Side-chain replacements in an antibody Fv against a DUF3227 domain-containing protein

The target is a DUF3227 domain-containing protein from a Candidatus Bathyarchaeota archaeon.

Target sequence: MTETEKLFNNILIEAIDEGLLILSESGREVVYSHLHNYYGLKKEDIPKNLATFLNCIRKIFGSGAFVIEKAIIKTLYKKLD

Starting Fv, numbered sequentially along each chain: VH: QVQLVQSGAEVKKPGSSVKVSCKASGGSISNDAISWVRQAPGQGLEWMGWIFPNSGLANYAQKFQGRVIITADESSNTAYMELNSLKSEDTAVYYCAKIYFEDDEGDLDGYTAYIDIWGQGTMVTVSS VL: DIVLTQTPLSLPVSLGDQASISCRSSQSLQYSSGINRLHWYLQKPGQSPKLLIYKASERFSGVPDRFSGSGSGTDFTLKISRVEAEDLGVYFCSQLIDLKPITFGAGTKLELK

Computed backbone of the complex, before any changes:
């Protein structure tokens, strides 16, 4: 893994962390707890398991999942500019 | 079209609890958010919280945090709201309501959410 | 939480009158997409609320065209061009931005003089 890849993964984690704040801080922590308890996935491992993370979001929020996905993508674009 | 049918009226004493059910018909609740809203007699509407039934993830208004429990049972297609430590000011009609999420695809800000379907309401009266 | 302030709280009318109801938000309900996340509900006596207008100006299915919504950002208006008896009741504005708490205006009671 290159230093550039490490930097991108950190930015992605930051974007996920900030994007999930549309749920408030307590809602974000429930998502991370759910991800850990039902998928065995820790926050630091999300970049290597992004498909699993996105499936988790879609299962939690159903028809509302796209709202969270958009918030994350918007935050990511802002950070990469 | 989905309909939301709630349990019947209840009369409760102060300090007790109430659990109101909200059963969907004509569609599944599993993929929608279900909200609970109450209305005291002659008063406005007050949001209590919502649940995503697929996961059981619930979020509560600060005013009700610690007193309200919202749950869902996917197998019976039913959501529940339980309010504990009842007081006379909890006398109200309690509504369940379905949240519709509208996506404006290709636009990161292009979305909207609103209540599209309300249950018929459940009157809960708290008196000594 | 976003505060929605409705005026007036009571609106006495005669049938056939035009009615106008204001809703002001404590913060903008418009994102860069141009969508205004403000909705209007009518609660007739003894009934649950029903959706009338969504996204500030879009009539919900089955809503007569005498109802119109306008405004953007923080200031919104619901108009009824010619009030009919079935329009009597309490009108609420509402917002739901992101997955944060829903808030409602206090309501405007449309009633006969």
């Amino acid at each position: 893994m290159t230093e550039t890849e490490k930097l991108f993964n950190n930015i992605l984690i930051e974007a996920i962390d900030e994007g999930l704040l549309i749920l408030s801080e307590s809602g974000r922590e429930v998502v991370y707890s759910h991800l850990h308890n039902y998928y065995g996935l820790k926050k630091e491992d999300i970049p290597k398991n992004l498909a699993t993370f996105l499936n988790c979001i879609r299962k939690i929020f159903g028809s509302g999942a796209f709202v969270i996905e958009k918030a994350i993508i918007k935050t990511l674009y802002k950070k990469l500019d | 079209q989905v309909q939301l049918v709630q349990s019947g009226a209840e009369v409760k004493k102060p300090g007790s609890s109430v659990k109101v059910s909200c059963k969907a018909s004509g569609g599944s609740i599993s993929n929608d958010a279900i909200s609970w809203v109450r209305q005291a007699p002659g008063q406005g509407l007050e949001w209590m919280g919502w649940i995503f039934p697929n996961s059981g993830l619930a979020n509560y208004a600060q005013k009700f945090q610690g007193r309200v429990i919202i749950t869902a049972d996917e197998s019976s297609n039913t959501a529940y709201m339980e309010l504990n430590s009842l007081k006379s000011e909890d006398t109200a009609v309690y509504y369940c309501a379905k949240i519709y999420f509208e996506d404006d695809e290709g636009d990161l800000d292009g979305y909207t959410a609103y209540i599209d379907i309300w249950g018929q309401g459940t009157m809960v009266t708290v008196s000594s | 939480d976003i505060v929605l302030t409705q005026t007036p709280l009571s609106l006495p009318v005669s049938l056939g009158d035009q009615a106008s109801i204001s809703c002001r938000s404590s913060q903008s309900l418009q994102y860069s997409s141009g969508i205004n996340r403000l909705h209007w509900y009518l609660q007739k006596p003894g009934q649950s609320p029903k959706l009338l207008i969504y996204k500030a100006s879009e009539r919900f299915s089955g809503v007569p065209d005498r109802f119109s919504g306008s405004g953007s950002g923080t200031d919104f208006t619901l108009k009824i061009s010619r009030v009919e008896a079935e329009d009597l009741g309490v009108y609420f504005c509402s917002q739901l931005i992101d997955l944060k708490p829903i808030t409602f205006g206090a309501g405007t009671k449309l009633e006969l003089k």

All structures and binding effects described here are computed predictions, not experimental findings.

1. The first candidate has serine in place of VH Phe101 and phenylalanine in place of VH Glu102, both in CDR-H3. Phe101 rests against target Ser63, Gly64, Phe66 and Val67, while Glu102 grazes Phe66. The variant is predicted to bind far less strongly than the starting design, which remains the current lead. No reliable pose emerges. Serine probably leaves this largely nonpolar patch uncovered, and the neighboring ring does not appear to compensate.

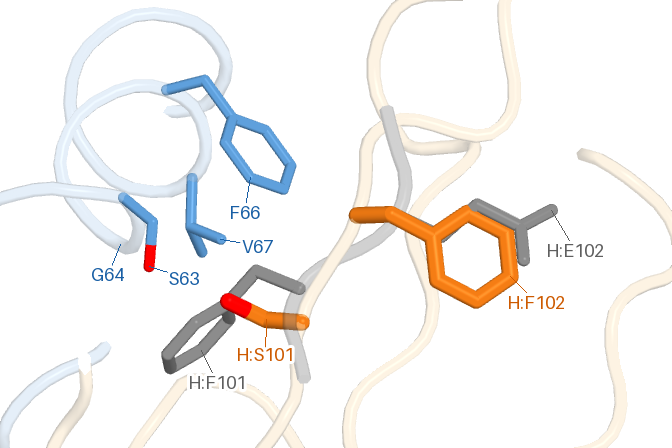
Serine at VH 101 and phenylalanine at VH 102 near target Ser63, Gly64, Phe66 and Val67, with old side chains gray, new ones orange and target residues blue. The close-ups each come from a single predicted structure, whose polar contacts are dashed; the discussion ignores those that don't recur across predictions.

2. Tyrosine replaces VH Phe52, which contacts target Phe61, and lysine replaces VH Tyr111, which covers target Phe66 and Val67. Once these are introduced, the Fv becomes a much weaker predicted binder. Its placement is uncertain. Lysine would bring positive charge to a hydrophobic surface near target Lys70, a plausible but unisolated cause.

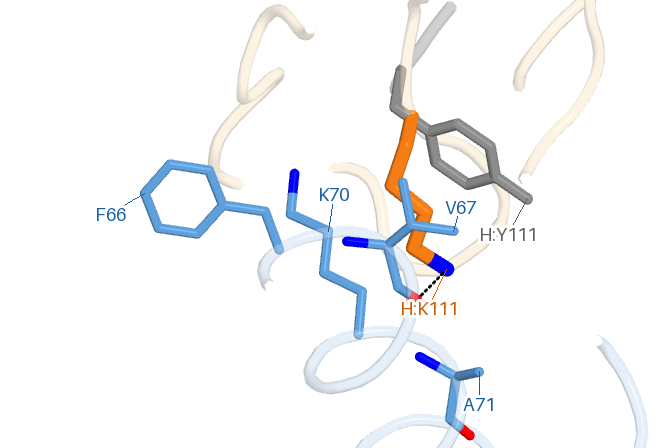
Lysine in place of VH Tyr111, with target Phe66, Val67, Lys70 and Ala71.

3. Glutamate replaces VH Asn54, which hydrogen-bonds to the target Lys59 backbone. Leucine replaces VH Asp103, which touches target Phe66 and forms a salt bridge with Lys70. With both in place, modelled engagement is worse than for the current lead. Glu54 pairs with Lys59, but Leu103 offers Phe66 and Lys70 only packing, and VH Asp104 and Leu108 lose contact with Lys70. The new salt bridge apparently cannot offset the loosened CDR-H3.

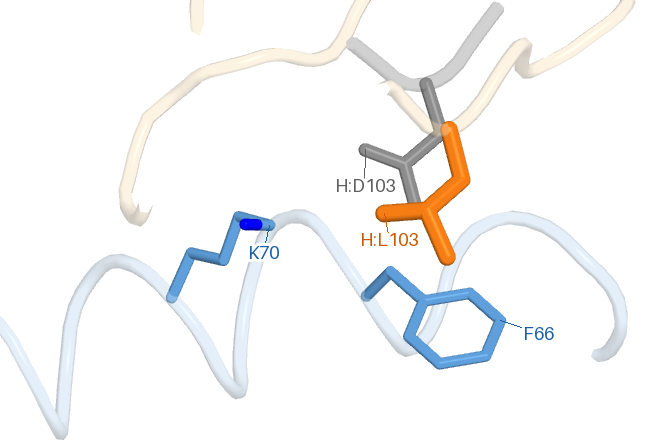
Leucine in place of VH Asp103, with target Phe66 and Lys70.

4. Serine in place of VH Phe101 is now paired with valine in place of VH Leu108, which lies along target Lys70, Ile73, Lys74 and Tyr77. Predicted binding is far weaker than for the current lead, with no dependable pose. Valine has less reach than leucine, but the serine shared with candidate 1 could alone account for the result.

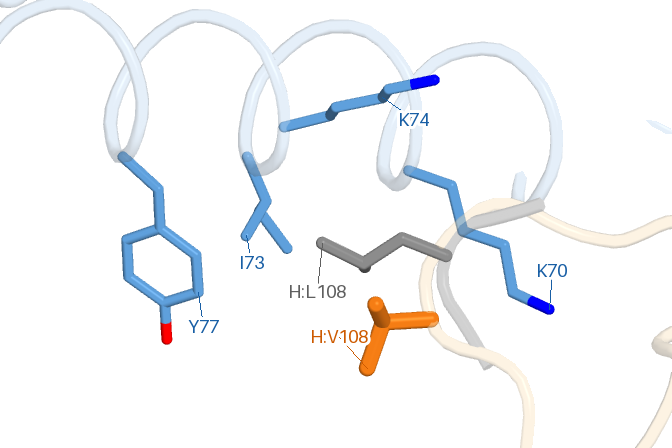
Valine in place of VH Leu108, overlaid on the earlier pose, with target Lys70, Ile73, Lys74 and Tyr77.

5. Aspartate replaces VH Ser55, which touches target Ile60 and hydrogen-bonds to its backbone. Proline replaces VL Leu99, which contacts target Ile68. The Fv is expected to become a much weaker binder, and no clear docking is found. Aspartate may be repelled by a backbone carbonyl, while proline may distort CDR-L3.

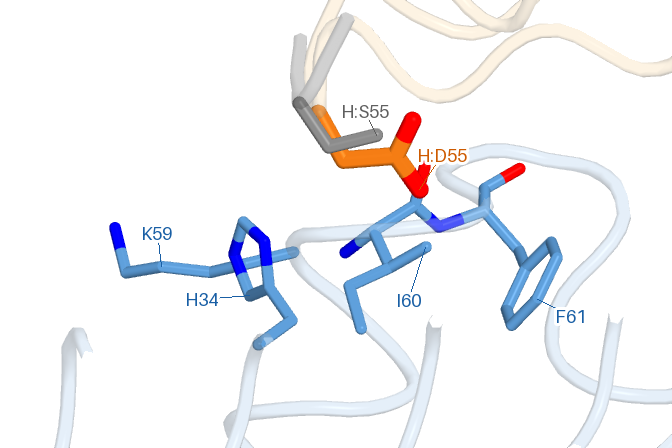
Aspartate in place of VH Ser55, overlaid on the earlier pose, with target His34, Lys59, Ile60 and Phe61.

6. Asparagine replaces VL Tyr31, which has no consistent target contact, and glycine replaces VL Asp98, which sits against target Ile22. The target is predicted to be engaged better, and this candidate becomes the current lead. Gly98 only brushes Ile22 and Val67, and VL Asn31 makes no lasting contact. VH Trp50 gains packing on target Leu23 and VH Asn31 on Ser63, although VH Asp104 loses its bond to Lys70. Removing a charge from beside nonpolar residues may help the Fv settle.

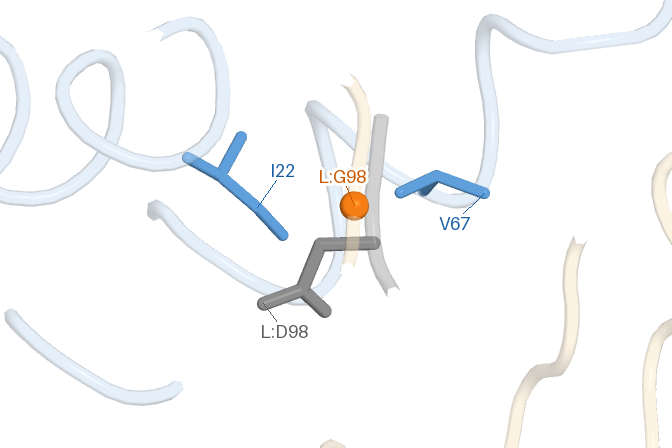
Glycine in place of VL Asp98, with target Ile22 and Val67.

7. Leucine replaces VH Phe52, the partner of target Phe61, and glycine replaces VH Phe101, here against target Gly64 and Phe66. The variant is computed to bind far less strongly than the current lead and cannot be placed reliably. Removing both rings probably strips too much hydrophobic contact from CDR-H2 and CDR-H3.

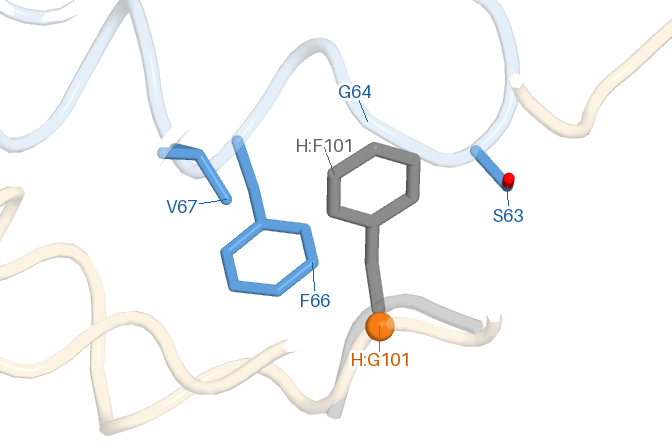
Glycine in place of VH Phe101, overlaid on the earlier pose, with target Ser63, Gly64, Phe66 and Val67.

8. Tyrosine again replaces VH Phe52, beside target Phe61, now with alanine in place of VH Asn54, which bonds to the target Lys59 backbone. The result is a weaker predicted binder. Tyr52 still meets Phe61, but Ala54 trades the hydrogen bond for packing on Ile60, and VH Asn31 loses contacts with target Gly62 and Ser63. These losses may outweigh gains elsewhere. The retained pose suggests that Lys111 contributed to the larger drop in candidate 2.

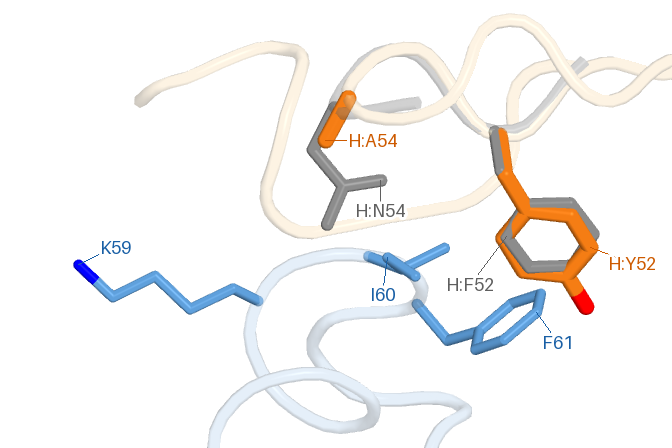
Tyrosine at VH 52 and alanine at VH 54 near target Lys59, Ile60 and Phe61, with the earlier binder overlaid on the new pose.

9. Valine replaces VH Thr112 in CDR-H3, and threonine replaces VL Glu58 in CDR-L2. Neither original residue steadily touches the target. Modelled engagement improves, making this the current lead. The new residues also lack contacts, but VH Phe101 regains target Val67, VH Asp104 bonds to Lys70 again, and VH Asp109 packs against Lys74. VH Gly110 loses its bond to Lys70. An indirect adjustment of CDR-H3 is plausible.

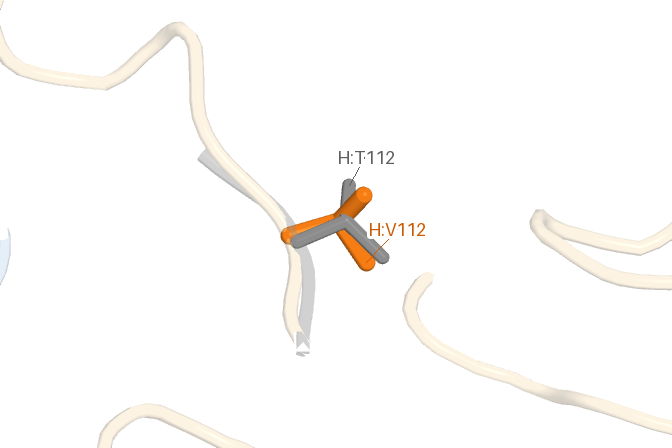
Valine in place of VH Thr112, with no target residue close enough to draw.

10. Serine replaces VL Gly98, which skims target Ile22 and Val67. Glutamate replaces VL Leu99, which now packs against target Leu23 and Phe61 and shares a backbone hydrogen bond with Ile22. Predicted binding falls far below that of the current lead. Ser98 makes no steady contact, Glu99 touches only Ile22, and VH Trp50, Ser55 and Leu57 lose contacts. A carboxylate probably suits this hydrophobic site poorly.

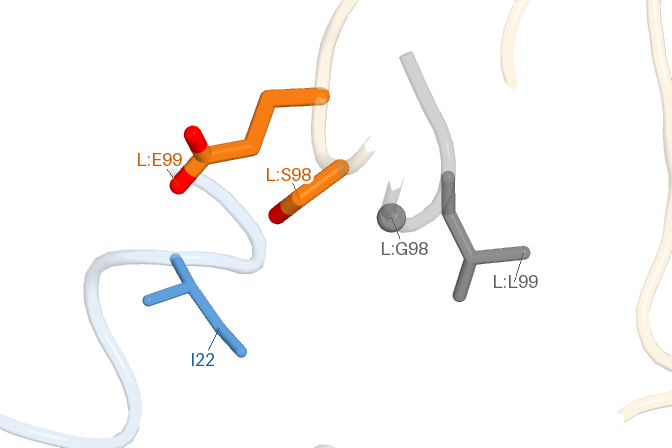
Serine at VL 98 and glutamate at VL 99 near target Ile22, with the earlier binder overlaid on the new pose.

11. Tyrosine replaces VL Arg37 in CDR-L1, and methionine replaces VL Leu96 in CDR-L3. Neither position has a persistent target contact. Once these are introduced, the Fv becomes a tighter predicted binder and the current lead. The contacts are unchanged and do not explain the gain.

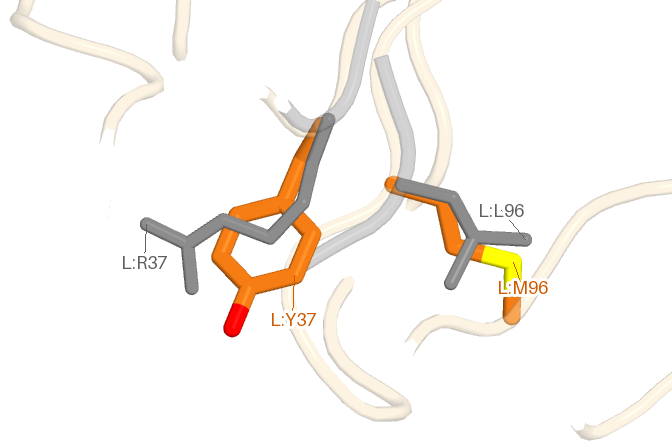
Tyrosine at VL 37 and methionine at VL 96, with no target residue close enough to draw.

12. Glycine replaces VH Asp32, which grazes target Ser63, and tryptophan replaces VH Asp104, whose backbone bonds to target Lys70. The target is expected to be engaged about as well as by the current lead, which is retained. Both contacts persist, while VH Asn31 loses contacts with target Gly62 and Ser63 and VH Asn54 gains a bond to Ile60. Position 104 probably tolerates the change because it acts through its backbone.

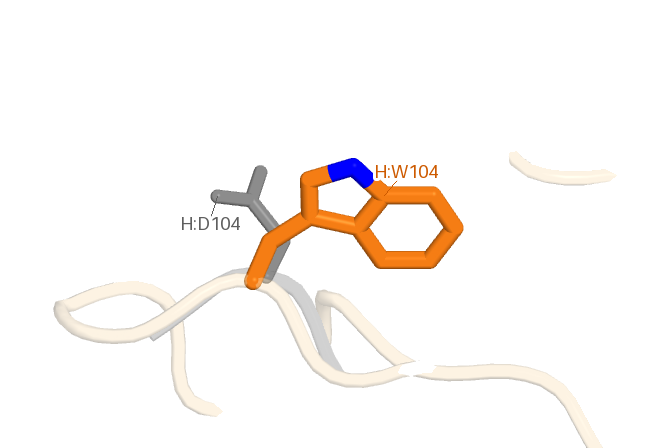
Tryptophan in place of VH Asp104, with no target residue close enough to draw.

13. Isoleucine replaces VH Phe101, which spans target Ser63, Gly64, Phe66 and Val67. Arginine replaces VL Lys100, which holds target Ile22 through packing and a backbone hydrogen bond. The variant is predicted to bind about as strongly as the current lead and is not adopted. Ile101 contacts only Phe66, whereas Arg100 keeps Ile22, adds Leu23 and Ser24, and bonds to the Leu21 backbone. Hydrophobic bulk at 101 may suffice, or arginine may mask a loss.

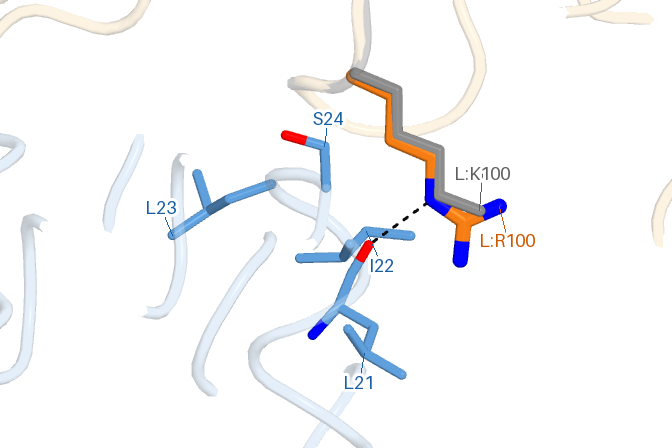
Arginine in place of VL Lys100, with target Leu21, Ile22, Leu23 and Ser24.

14. Leucine replaces VH Ser55, the hydrogen-bond partner of target Ile60, and phenylalanine replaces VH Asp103, the salt-bridge partner of target Lys70. The Fv becomes a much weaker binder in the model. Leu55 meets target His34, Ile60 and Phe61, and Phe103 meets Phe66, but both polar links disappear and the pose shifts. Added hydrophobic bulk seems a poor substitute for them.

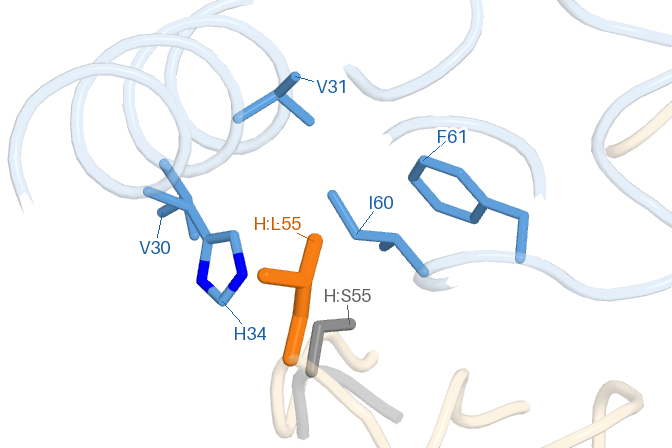
Leucine in place of VH Ser55 near target Val30, Val31, His34, Ile60 and Phe61, with the earlier binder overlaid on the new pose.

15. Tryptophan replaces VH Asn54, now only lightly touching target Lys59, Ile60 and Gly62. Asparagine replaces VH Leu57, which nestles among target Val30, Val31, His34, Ile60 and Phe61. Predicted engagement is far worse than for the current lead, and the pose is unresolved. A polar amide probably fits this nonpolar cluster badly, and tryptophan may crowd its edge.

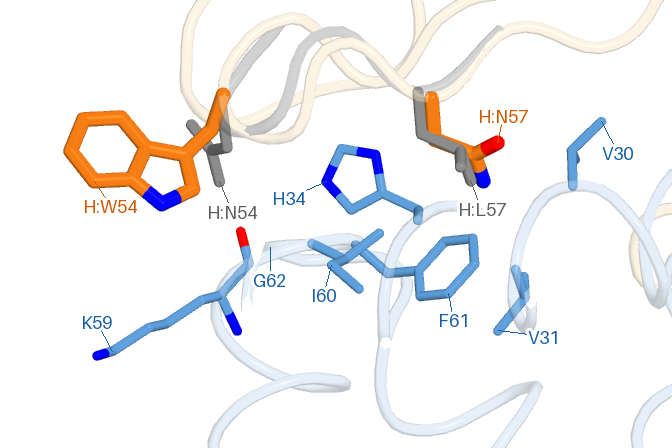
Tryptophan at VH 54 and asparagine at VH 57, overlaid on the earlier pose, with target Val30, Val31, His34 and Lys59 through Gly62.

16. Leucine replaces VH Phe52, against target Phe61, and arginine replaces VL Leu99, against target Ile22, Leu23 and Phe61. The variant is computed to bind far less strongly than the current lead, without a trustworthy pose. Both replacements alter partners of Phe61, so ring loss and charge burial may compound.

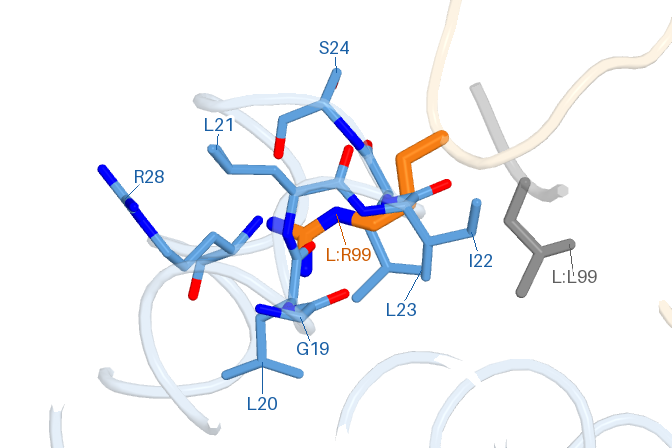
Arginine in place of VL Leu99, overlaid on the earlier pose, with target Gly19 through Ser24 and Arg28.

17. Proline replaces VH Leu108, which lines target Lys70, Ile73, Lys74 and Tyr77, and phenylalanine replaces VL Leu99, beside target Ile22, Leu23 and Phe61. The result is a much weaker predicted binder. Pro108 merely grazes Lys70. Phe99 keeps Ile22 and Leu23 but exchanges Phe61 for Gly64, Val67 and Ile68, while VH Leu57 loses target Val31 and His34. Lost packing at 108 is a likely cause, though the larger ring may contribute.

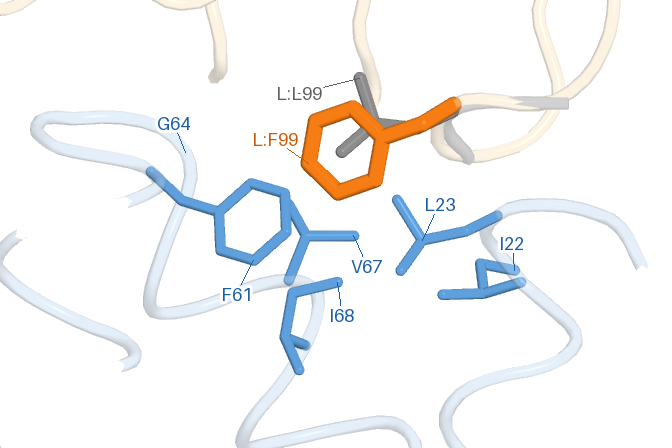
Phenylalanine in place of VL Leu99, with target Ile22, Leu23, Phe61, Gly64, Val67 and Ile68.

Candidate 11 is the best design overall, with a confidently modelled interface and far better predicted binding than the start. It carries VH Val112 and VL Asn31, Tyr37, Thr58, Met96 and Gly98.

Final Fv: VH: QVQLVQSGAEVKKPGSSVKVSCKASGGSISNDAISWVRQAPGQGLEWMGWIFPNSGLANYAQKFQGRVIITADESSNTAYMELNSLKSEDTAVYYCAKIYFEDDEGDLDGYVAYIDIWGQGTMVTVSS VL: DIVLTQTPLSLPVSLGDQASISCRSSQSLQNSSGINYLHWYLQKPGQSPKLLIYKASTRFSGVPDRFSGSGSGTDFTLKISRVEAEDLGVYFCSQMIGLKPITFGAGTKLELK

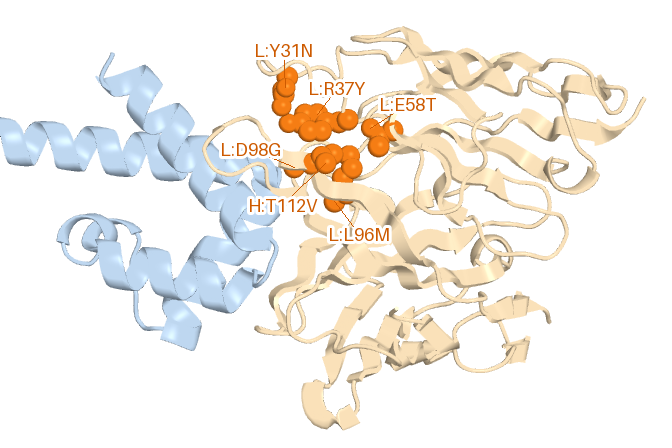
The final complex, with the target pale blue, the binder pale orange and side chains that differ from the start as orange spheres.

The predictions favor hydrophobic coverage of this target, although paired replacements leave individual contributions uncertain. They favor an aromatic ring at VH 52 and leucines at VH 57 and VL 99 around target Phe61, a bulky nonpolar residue at VH 101 and tyrosine at VH 111 over target Phe66 and Val67, and leucine at VH 108 along target Ile73 and Tyr77.

The favored polar anchors are VH Asn31 at target Ser63, VH Ser55 at the Ile60 backbone, VH Asp103 and Asp109 opposite Lys70 and Lys74, and the backbone of VL 99 and 100 at Ile22. The predictions disfavor shrinking the hydrophobic anchors drastically, making them polar or charged, introducing proline at them, or trading polar links for bulk. Every predicted gain comes from positions with little or no direct contact, with the central side chains left intact.